# A helical minibinder against a prebacteriocin

The starting design is a 72-residue minibinder that lays two helices against a mostly helical surface of its target, a prebacteriocin from Lacticaseibacillus paracasei.

Target sequence: MGGKETRLFQAIDGAYNDAAVQSDDEIKRFLFESARQLARGDRFSYVAARLDGFITSYSQVHHFQYPSALEPVYKLVAGASMRARGGGGLSVWL

Starting design: NEEEEPTSEESKEIKAFIIIISAIKEILFEMIKKSPKFSDEEIDELVELFFELSIIKRELKKEYEKKKKKKQ

Computed backbone of the complex, before any changes:
Amino acid sequence: MGGKETRLFQAIDGAYNDAAVQSDDEIKRFLFESARQLARGDRFSYVAARLDGFITSYSQVHHFQYPSALEPVYKLVAGASMRARGGGGLSVWL
Amino acid sequence: NEEEEPTSEESKEIKAFIIIISAIKEILFEMIKKSPKFSDEEIDELVELFFELSIIKRELKKEYEKKKKKKQ
Repeated sequence: MGGKETRLFQAIDGAYNDAAVQSDDEIKRFLFESARQLARGDRFSYVAARLDGFITSYSQVHHFQYPSALEPVYKLVAGASMRARGGGGLSVWL
Repeated sequence: NEEEEPTSEESKEIKAFIIIISAIKEILFEMIKKSPKFSDEEIDELVELFFELSIIKRELKKEYEKKKKKKQ
């Protein structure tokens, strides 16, 4: 795993250990699967896009609420999604 | 003579377990980083063990901090 994959794996590990995450099987399974994908050698951009989509969908279904332990994961994948698209947005301006 | 350390034997044991678990996690993480040498099933087992050790380590750290504060 490269540096970005390592940081994401560690962030996933931190989130997985949170009590709120441990009590939510949907989040647990998605995080564990994402960690396995990174460990198997999948590209950061692929795993990051899946996590970004999952967290976004989870938030929408749960009234914009998700365990705060997911914040470090989301920060890594949201930035990675922008970079994967060549960074061509106005994201730095809001 | 160094009286700085808390006299609680349990706190010393918890700290030792944290150190041992951390060392095992480092070994597992190095194995995971070299995952192309393992089957998917072996990788799944390494990741599961790594995550379980992380949970145990965090529980031990919480216990250690509680005893440290309670002592003083």

On the binder's first helix, K25 forms a salt bridge with target D13, while F29 and I32 lie against target F9 and its surroundings. Along the second helix, binder D44 pairs with target R36 and R40, and binder V47, F50 and F51 cover a patch that includes target F9 and F32. Farther along, binder S54, I55 and R58 meet the more polar stretch from target D13 to N17.

All structures and binding outcomes here are computed, not measured. Each mutant is compared with the parent sequence, meaning the best design up to that point.

## The middle of the second helix

Is the F51D mutant predicted to lose affinity for the target?

Result: Yes, a great deal of predicted affinity is lost. Binder F51 nestles among target F9, I12, D13, Y16, F32 and A35, a largely nonpolar group. The mutant cannot be placed reliably on the target, so its contacts are unknown. Aspartate probably fares badly because it brings a charge into an oily site, beside the like charge of target D13.

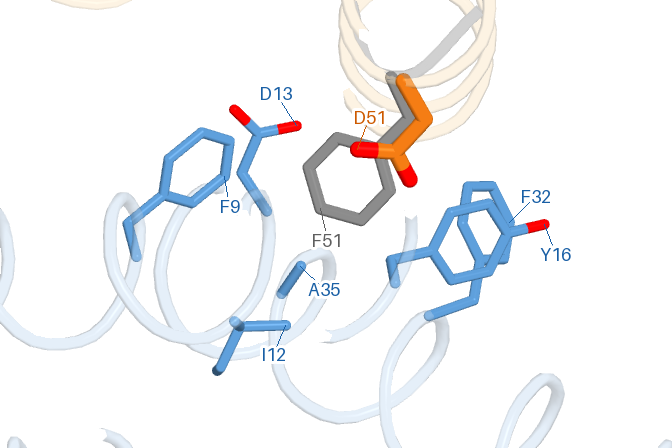
F51D laid onto the parent's pose, with the old side chain in gray, the new one in orange, and target F9, I12, D13, Y16, F32 and A35 in blue. Here and below, any dashes link polar atoms that lie close in one sampled model; the description keeps to bonds found in a majority of the models.

Does F51L reduce predicted binding to the target?

Result: No, it increases predicted binding. Leucine stays against target D13, Y16 and F32 but no longer reaches F9, I12 or A35. Meanwhile, binder V47 picks up target A35, and binder I55 picks up target Q22. A smaller side chain that is still nonpolar may let the helix settle more comfortably. F51L is carried into the parent sequence.

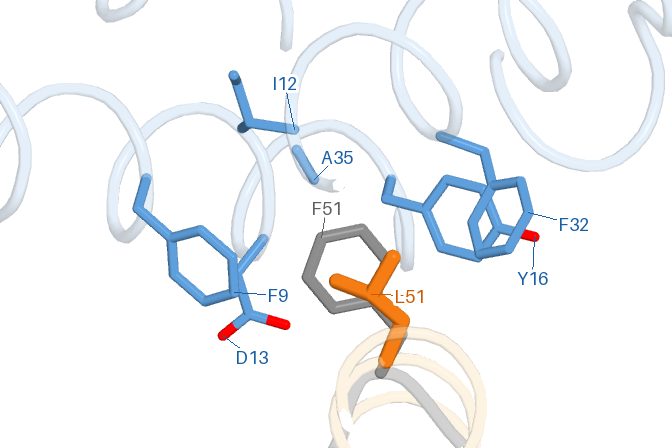
F51L among target F9, I12, D13, Y16, F32 and A35.

Is V47P expected to be harmful or helpful to the complex?

Result: Very harmful, by prediction. Binder V47 rests against target F9, F32, A35 and R36. Proline trades F32 for A39, and binder D40 loses touch with target R40, although binder I32 gains target M1. Proline lacks the backbone hydrogen that a helix uses for hydrogen bonding, so strain in the second helix is a likely cause. Valine stays.

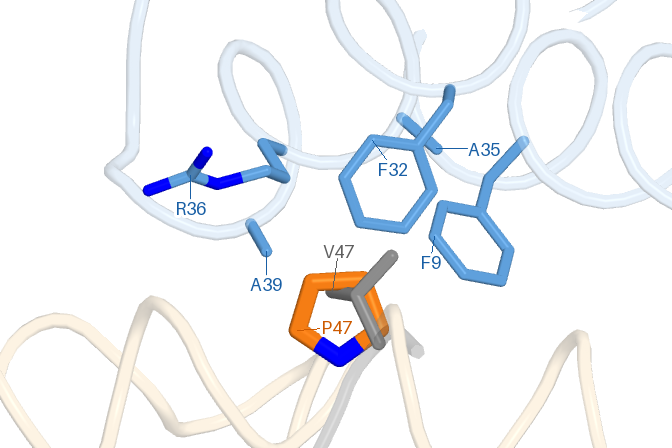
V47P with target F9, F32, A35, R36 and A39.

Gain, loss or no change in modelled binding from S54G?

Result: No change to speak of. Binder S54 hydrogen-bonds to target D13 and leans on N17, whereas glycine only grazes N17. A backbone hydrogen bond appears between binder I55 and target N17, which may make up for the missing hydroxyl. The parent sequence keeps serine.

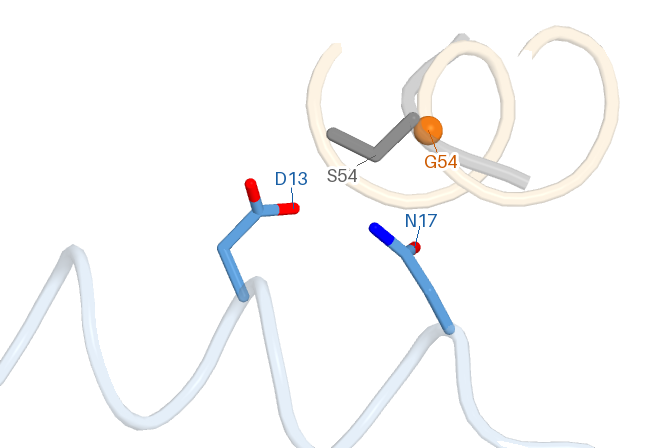
S54G beside target D13 and N17.

Up, down or flat: how does the F50M mutant affect predicted binding?

Result: Down. The ring of binder F50 lies against both target F9 and D13, while methionine reaches only F9. Both side chains are hydrophobic, which suggests that shape matters here, with a broad, rigid ring covering the surface better than a thin, flexible chain. The edit is dropped.

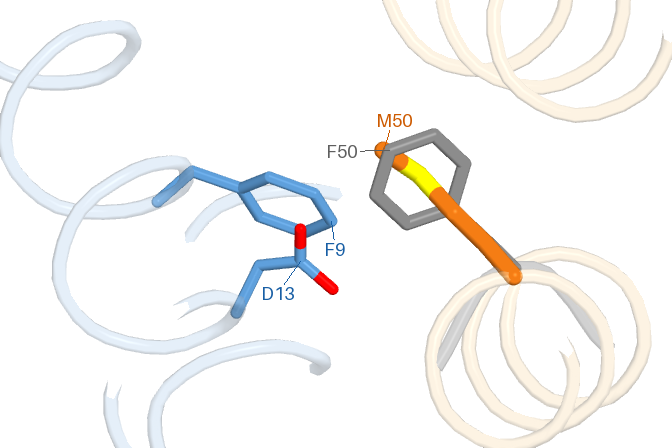
F50M beside target F9 and D13.

## Facing target D13, Y16 and N17

How does I55V change predicted affinity for the target?

Result: It probably raises it. Valine touches the same target residues as isoleucine, namely Y16, N17 and Q22, and a new hydrogen bond joins binder E52 to target Y16. Trimming one carbon may give this part of the second helix a closer fit while preserving its branched, nonpolar contact. I55V joins F51L in the parent sequence.

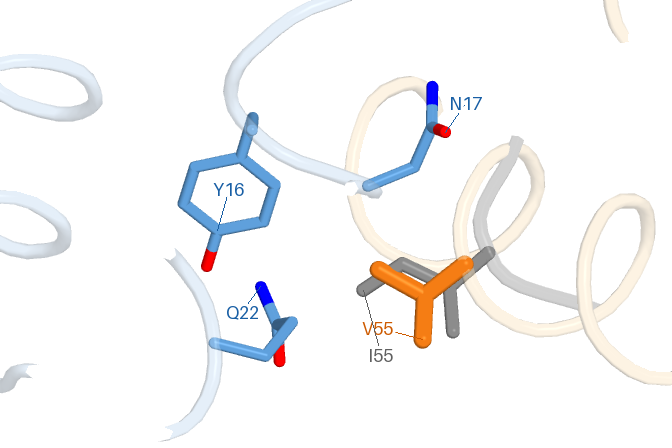
I55V with target Y16, N17 and Q22.

Is the S54T mutant predicted to lose affinity for the target?

Result: Yes, predicted affinity is lost. Threonine keeps serine's hydrogen bond to target D13 and its contact with N17, and it also presses against D13. The losses fall on its neighbours: binder E52 and R58 give up their hydrogen bonds to target Y16 and N17, respectively, and binder V55 parts from N17. The added methyl group seems to disturb a close fit, and serine stays.

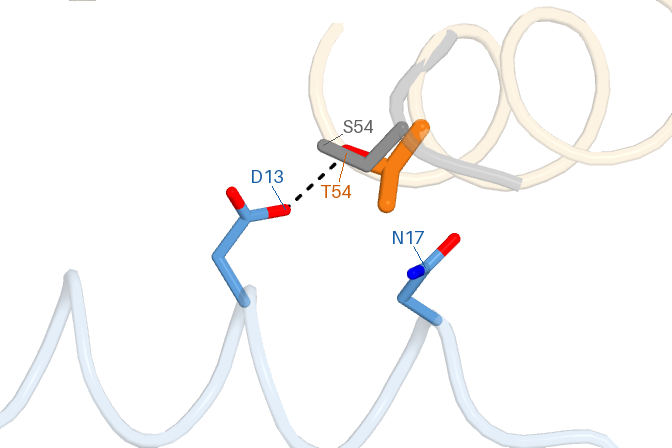
S54T next to target D13 and N17.

Does K25R reduce predicted binding to the target?

Result: No, predicted binding holds. From the binder's first helix, arginine forms a salt bridge with target D13 just as lysine does, so either positive side chain appears to serve. Target N17 loses its hydrogen bond to binder R58, while its contact with binder S54 becomes a hydrogen bond. The parent sequence keeps lysine.

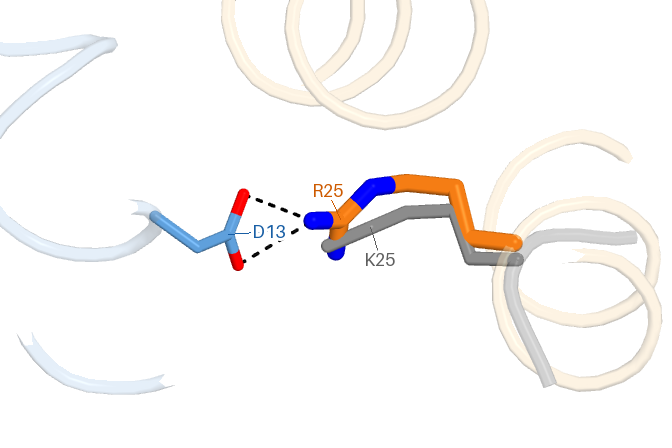
K25R with target D13.

## The connecting loop and the edge near target R40

Is F38L expected to be harmful or helpful to the complex?

Result: Neither; the prediction is roughly neutral. Binder position 38 sits in the loop between the helices, where neither phenylalanine nor leucine makes lasting contact with the target. Exchanging one nonpolar group for another there presumably leaves the binding face undisturbed. The edit is not carried forward.

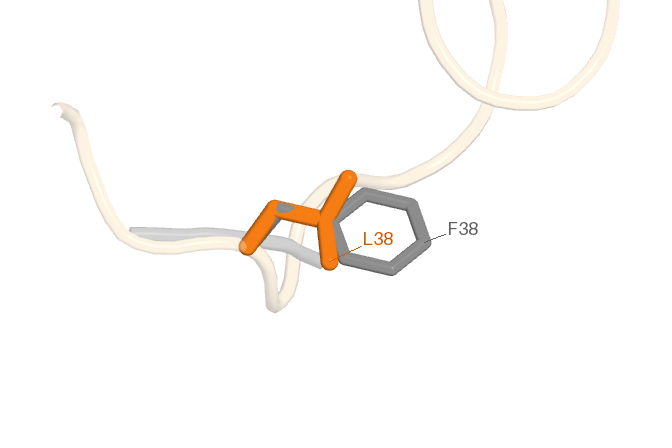
F38L in the binder, with no target residue near enough to be drawn.

Gain, loss or no change in modelled binding from D40E?

Result: Essentially no change. Binder D40, near the start of the second helix, rests against target R40, and glutamate does the same. The negative charge is preserved and the longer reach finds no new partner, which probably explains the tie. Aspartate stays.

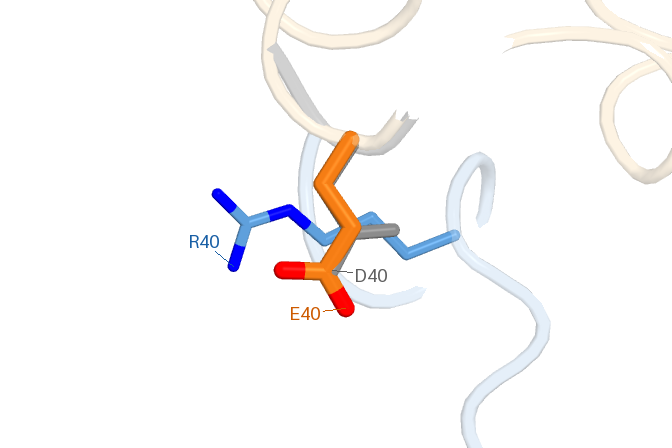
D40E beside target R40.

Up, down or flat: how does the I43F mutant affect predicted binding?

Result: Flat. Binder I43, about a turn farther along the helix, touches target A39 and R40, and phenylalanine meets the same residues. There seems to be room for a ring but little extra surface for it to cover. The parent sequence keeps isoleucine.

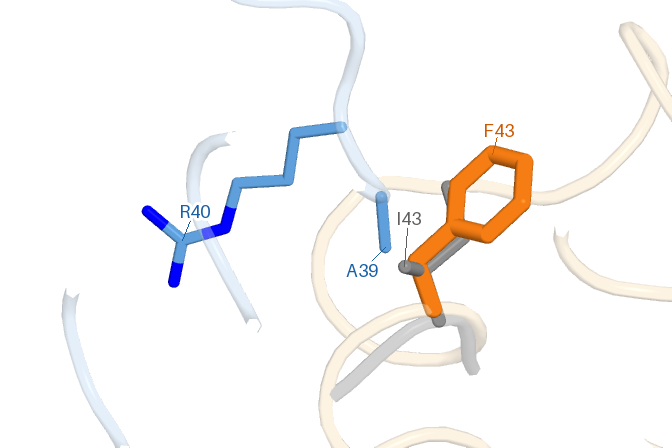
I43F with target A39 and R40.

## Around target F9 and Q10

How does F29L change predicted affinity for the target?

Result: It probably leaves it unchanged. On the first helix, binder F29 spreads across target M1, T6, F9 and Q10. Leucine retains only F9, while binder I32 comes into contact with M1. Either the ring's wider contacts add little, or I32 compensates for them. Phenylalanine stays.

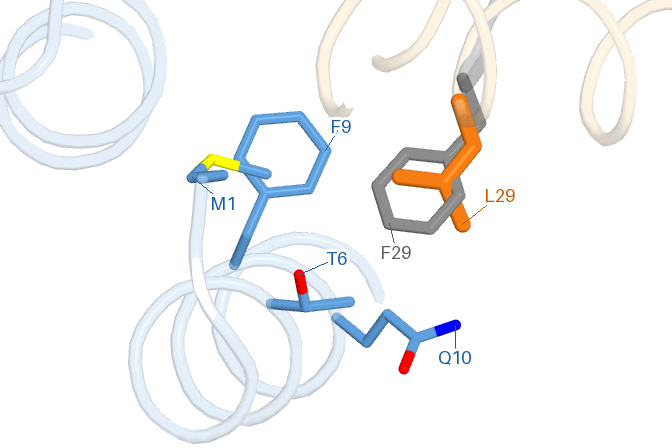
F29L among target M1, T6, F9 and Q10.

Is the F50Y mutant predicted to lose affinity for the target?

Result: No, predicted affinity is preserved. Tyrosine keeps the contacts that binder F50 makes with target F9 and D13, and adds a hydrogen bond to target Q10. Set beside the loss with methionine, this points to a preference for an aromatic ring. The new bond brings no clear benefit, perhaps because it replaces bonds to water, and the edit is not kept.

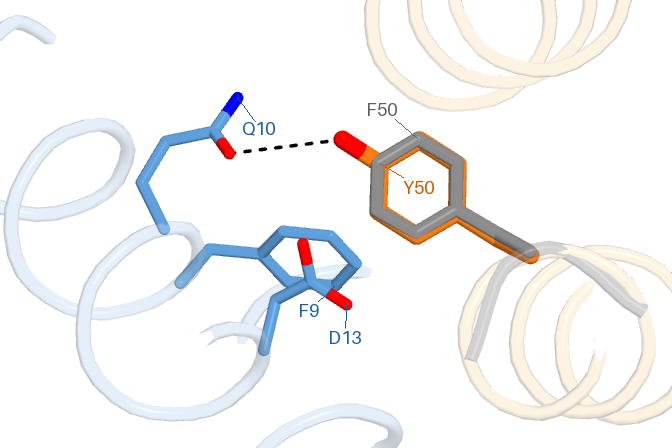
F50Y with target F9, Q10 and D13.

## The flanks of the interface

Does V55A reduce predicted binding to the target?

Result: Yes, it reduces predicted binding sharply. Alanine gives up the side-chain contacts of binder V55 with target Y16, N17 and Q22, and makes only a backbone hydrogen bond to N17. Binder E52 loses its bond to target Y16, binder S54 parts from target N17, and binder R58 shifts its hydrogen bond to the backbone of N17. Although valine improves on isoleucine, a lone methyl group is apparently too small to fill this space. Valine stays.

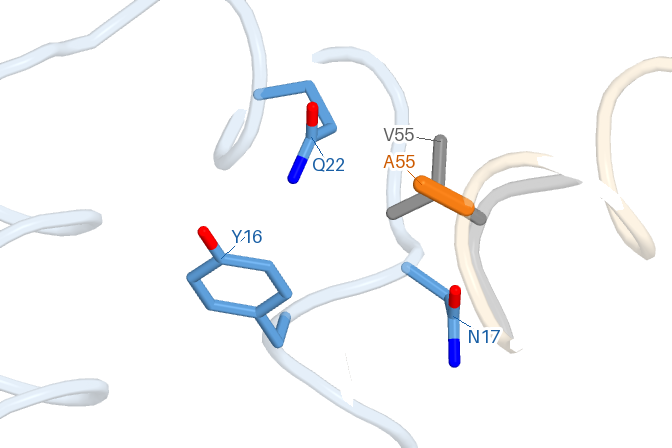
V55A beside target Y16, N17 and Q22.

Is F29M expected to be harmful or helpful to the complex?

Result: Neither; it is predicted to be about neutral. Like leucine at this binder position, methionine holds on to target F9 and lets go of M1, T6 and Q10, and binder I32 again picks up M1. The agreement suggests that a sizeable nonpolar side chain reaching F9 is enough. The parent sequence is unchanged.

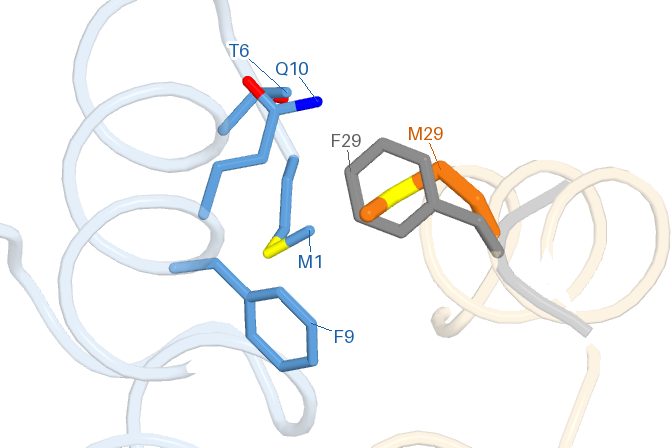
F29M with target M1, T6, F9 and Q10.

Gain, loss or no change in modelled binding from D40S?

Result: No real change. Binder D40 lies against target R40, which serine only brushes, and binder R58 loses its hydrogen bond to target N17. Since aspartate, glutamate and serine fare alike, a negative charge seems optional here, possibly because binder D44 already pairs with R40. The edit is not kept.

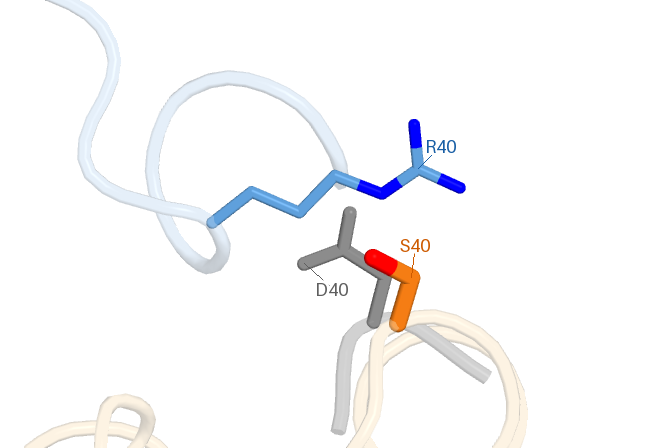
D40S next to target R40.

## The whole interface

The best design overall carries F51L and I55V. It is predicted to bind better than the starting design, and its interface is modelled with confidence.

Final design: NEEEEPTSEESKEIKAFIIIISAIKEILFEMIKKSPKFSDEEIDELVELFLELSVIKRELKKEYEKKKKKKQ

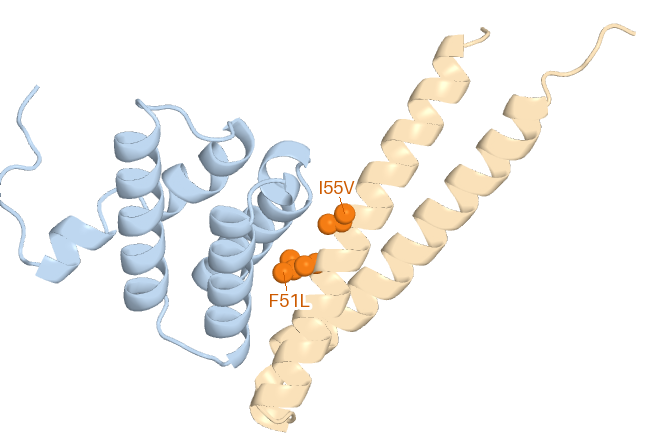
The final complex, with the target in pale blue, the binder in pale orange, and the side chains changed by F51L and I55V as orange spheres.

What does this target want from a binder?

The predictions favor an unbroken second helix with closely sized nonpolar side chains at binder positions 47, 50, 51 and 55. Valine at 47 sits against target F9, F32, A35 and R36. Position 50 does best with an aromatic ring over target F9 and D13. Leucine is preferred to phenylalanine at 51, against target D13, Y16 and F32, and valine is preferred to both isoleucine and alanine at 55, against target Y16, N17 and Q22.

Polar contacts surround this core. Lysine or arginine at binder position 25 pairs with target D13, and position 54 suits a small residue, serine or glycine. In the final model, binder D44 pairs with target R36 and R40, binder E52 bonds to target Y16, and binder R58 engages target N17 and D18, though no mutant tests these binder residues directly. Binder positions 29, 38, 40 and 43 tolerate the replacements tried, without clear gain.

Above all, the predictions favor avoiding aspartate in the nonpolar site at 51, proline within the helix at 47, and a side chain as small as alanine at 55. Methionine at 50 and threonine at 54 carry smaller but clear predicted costs.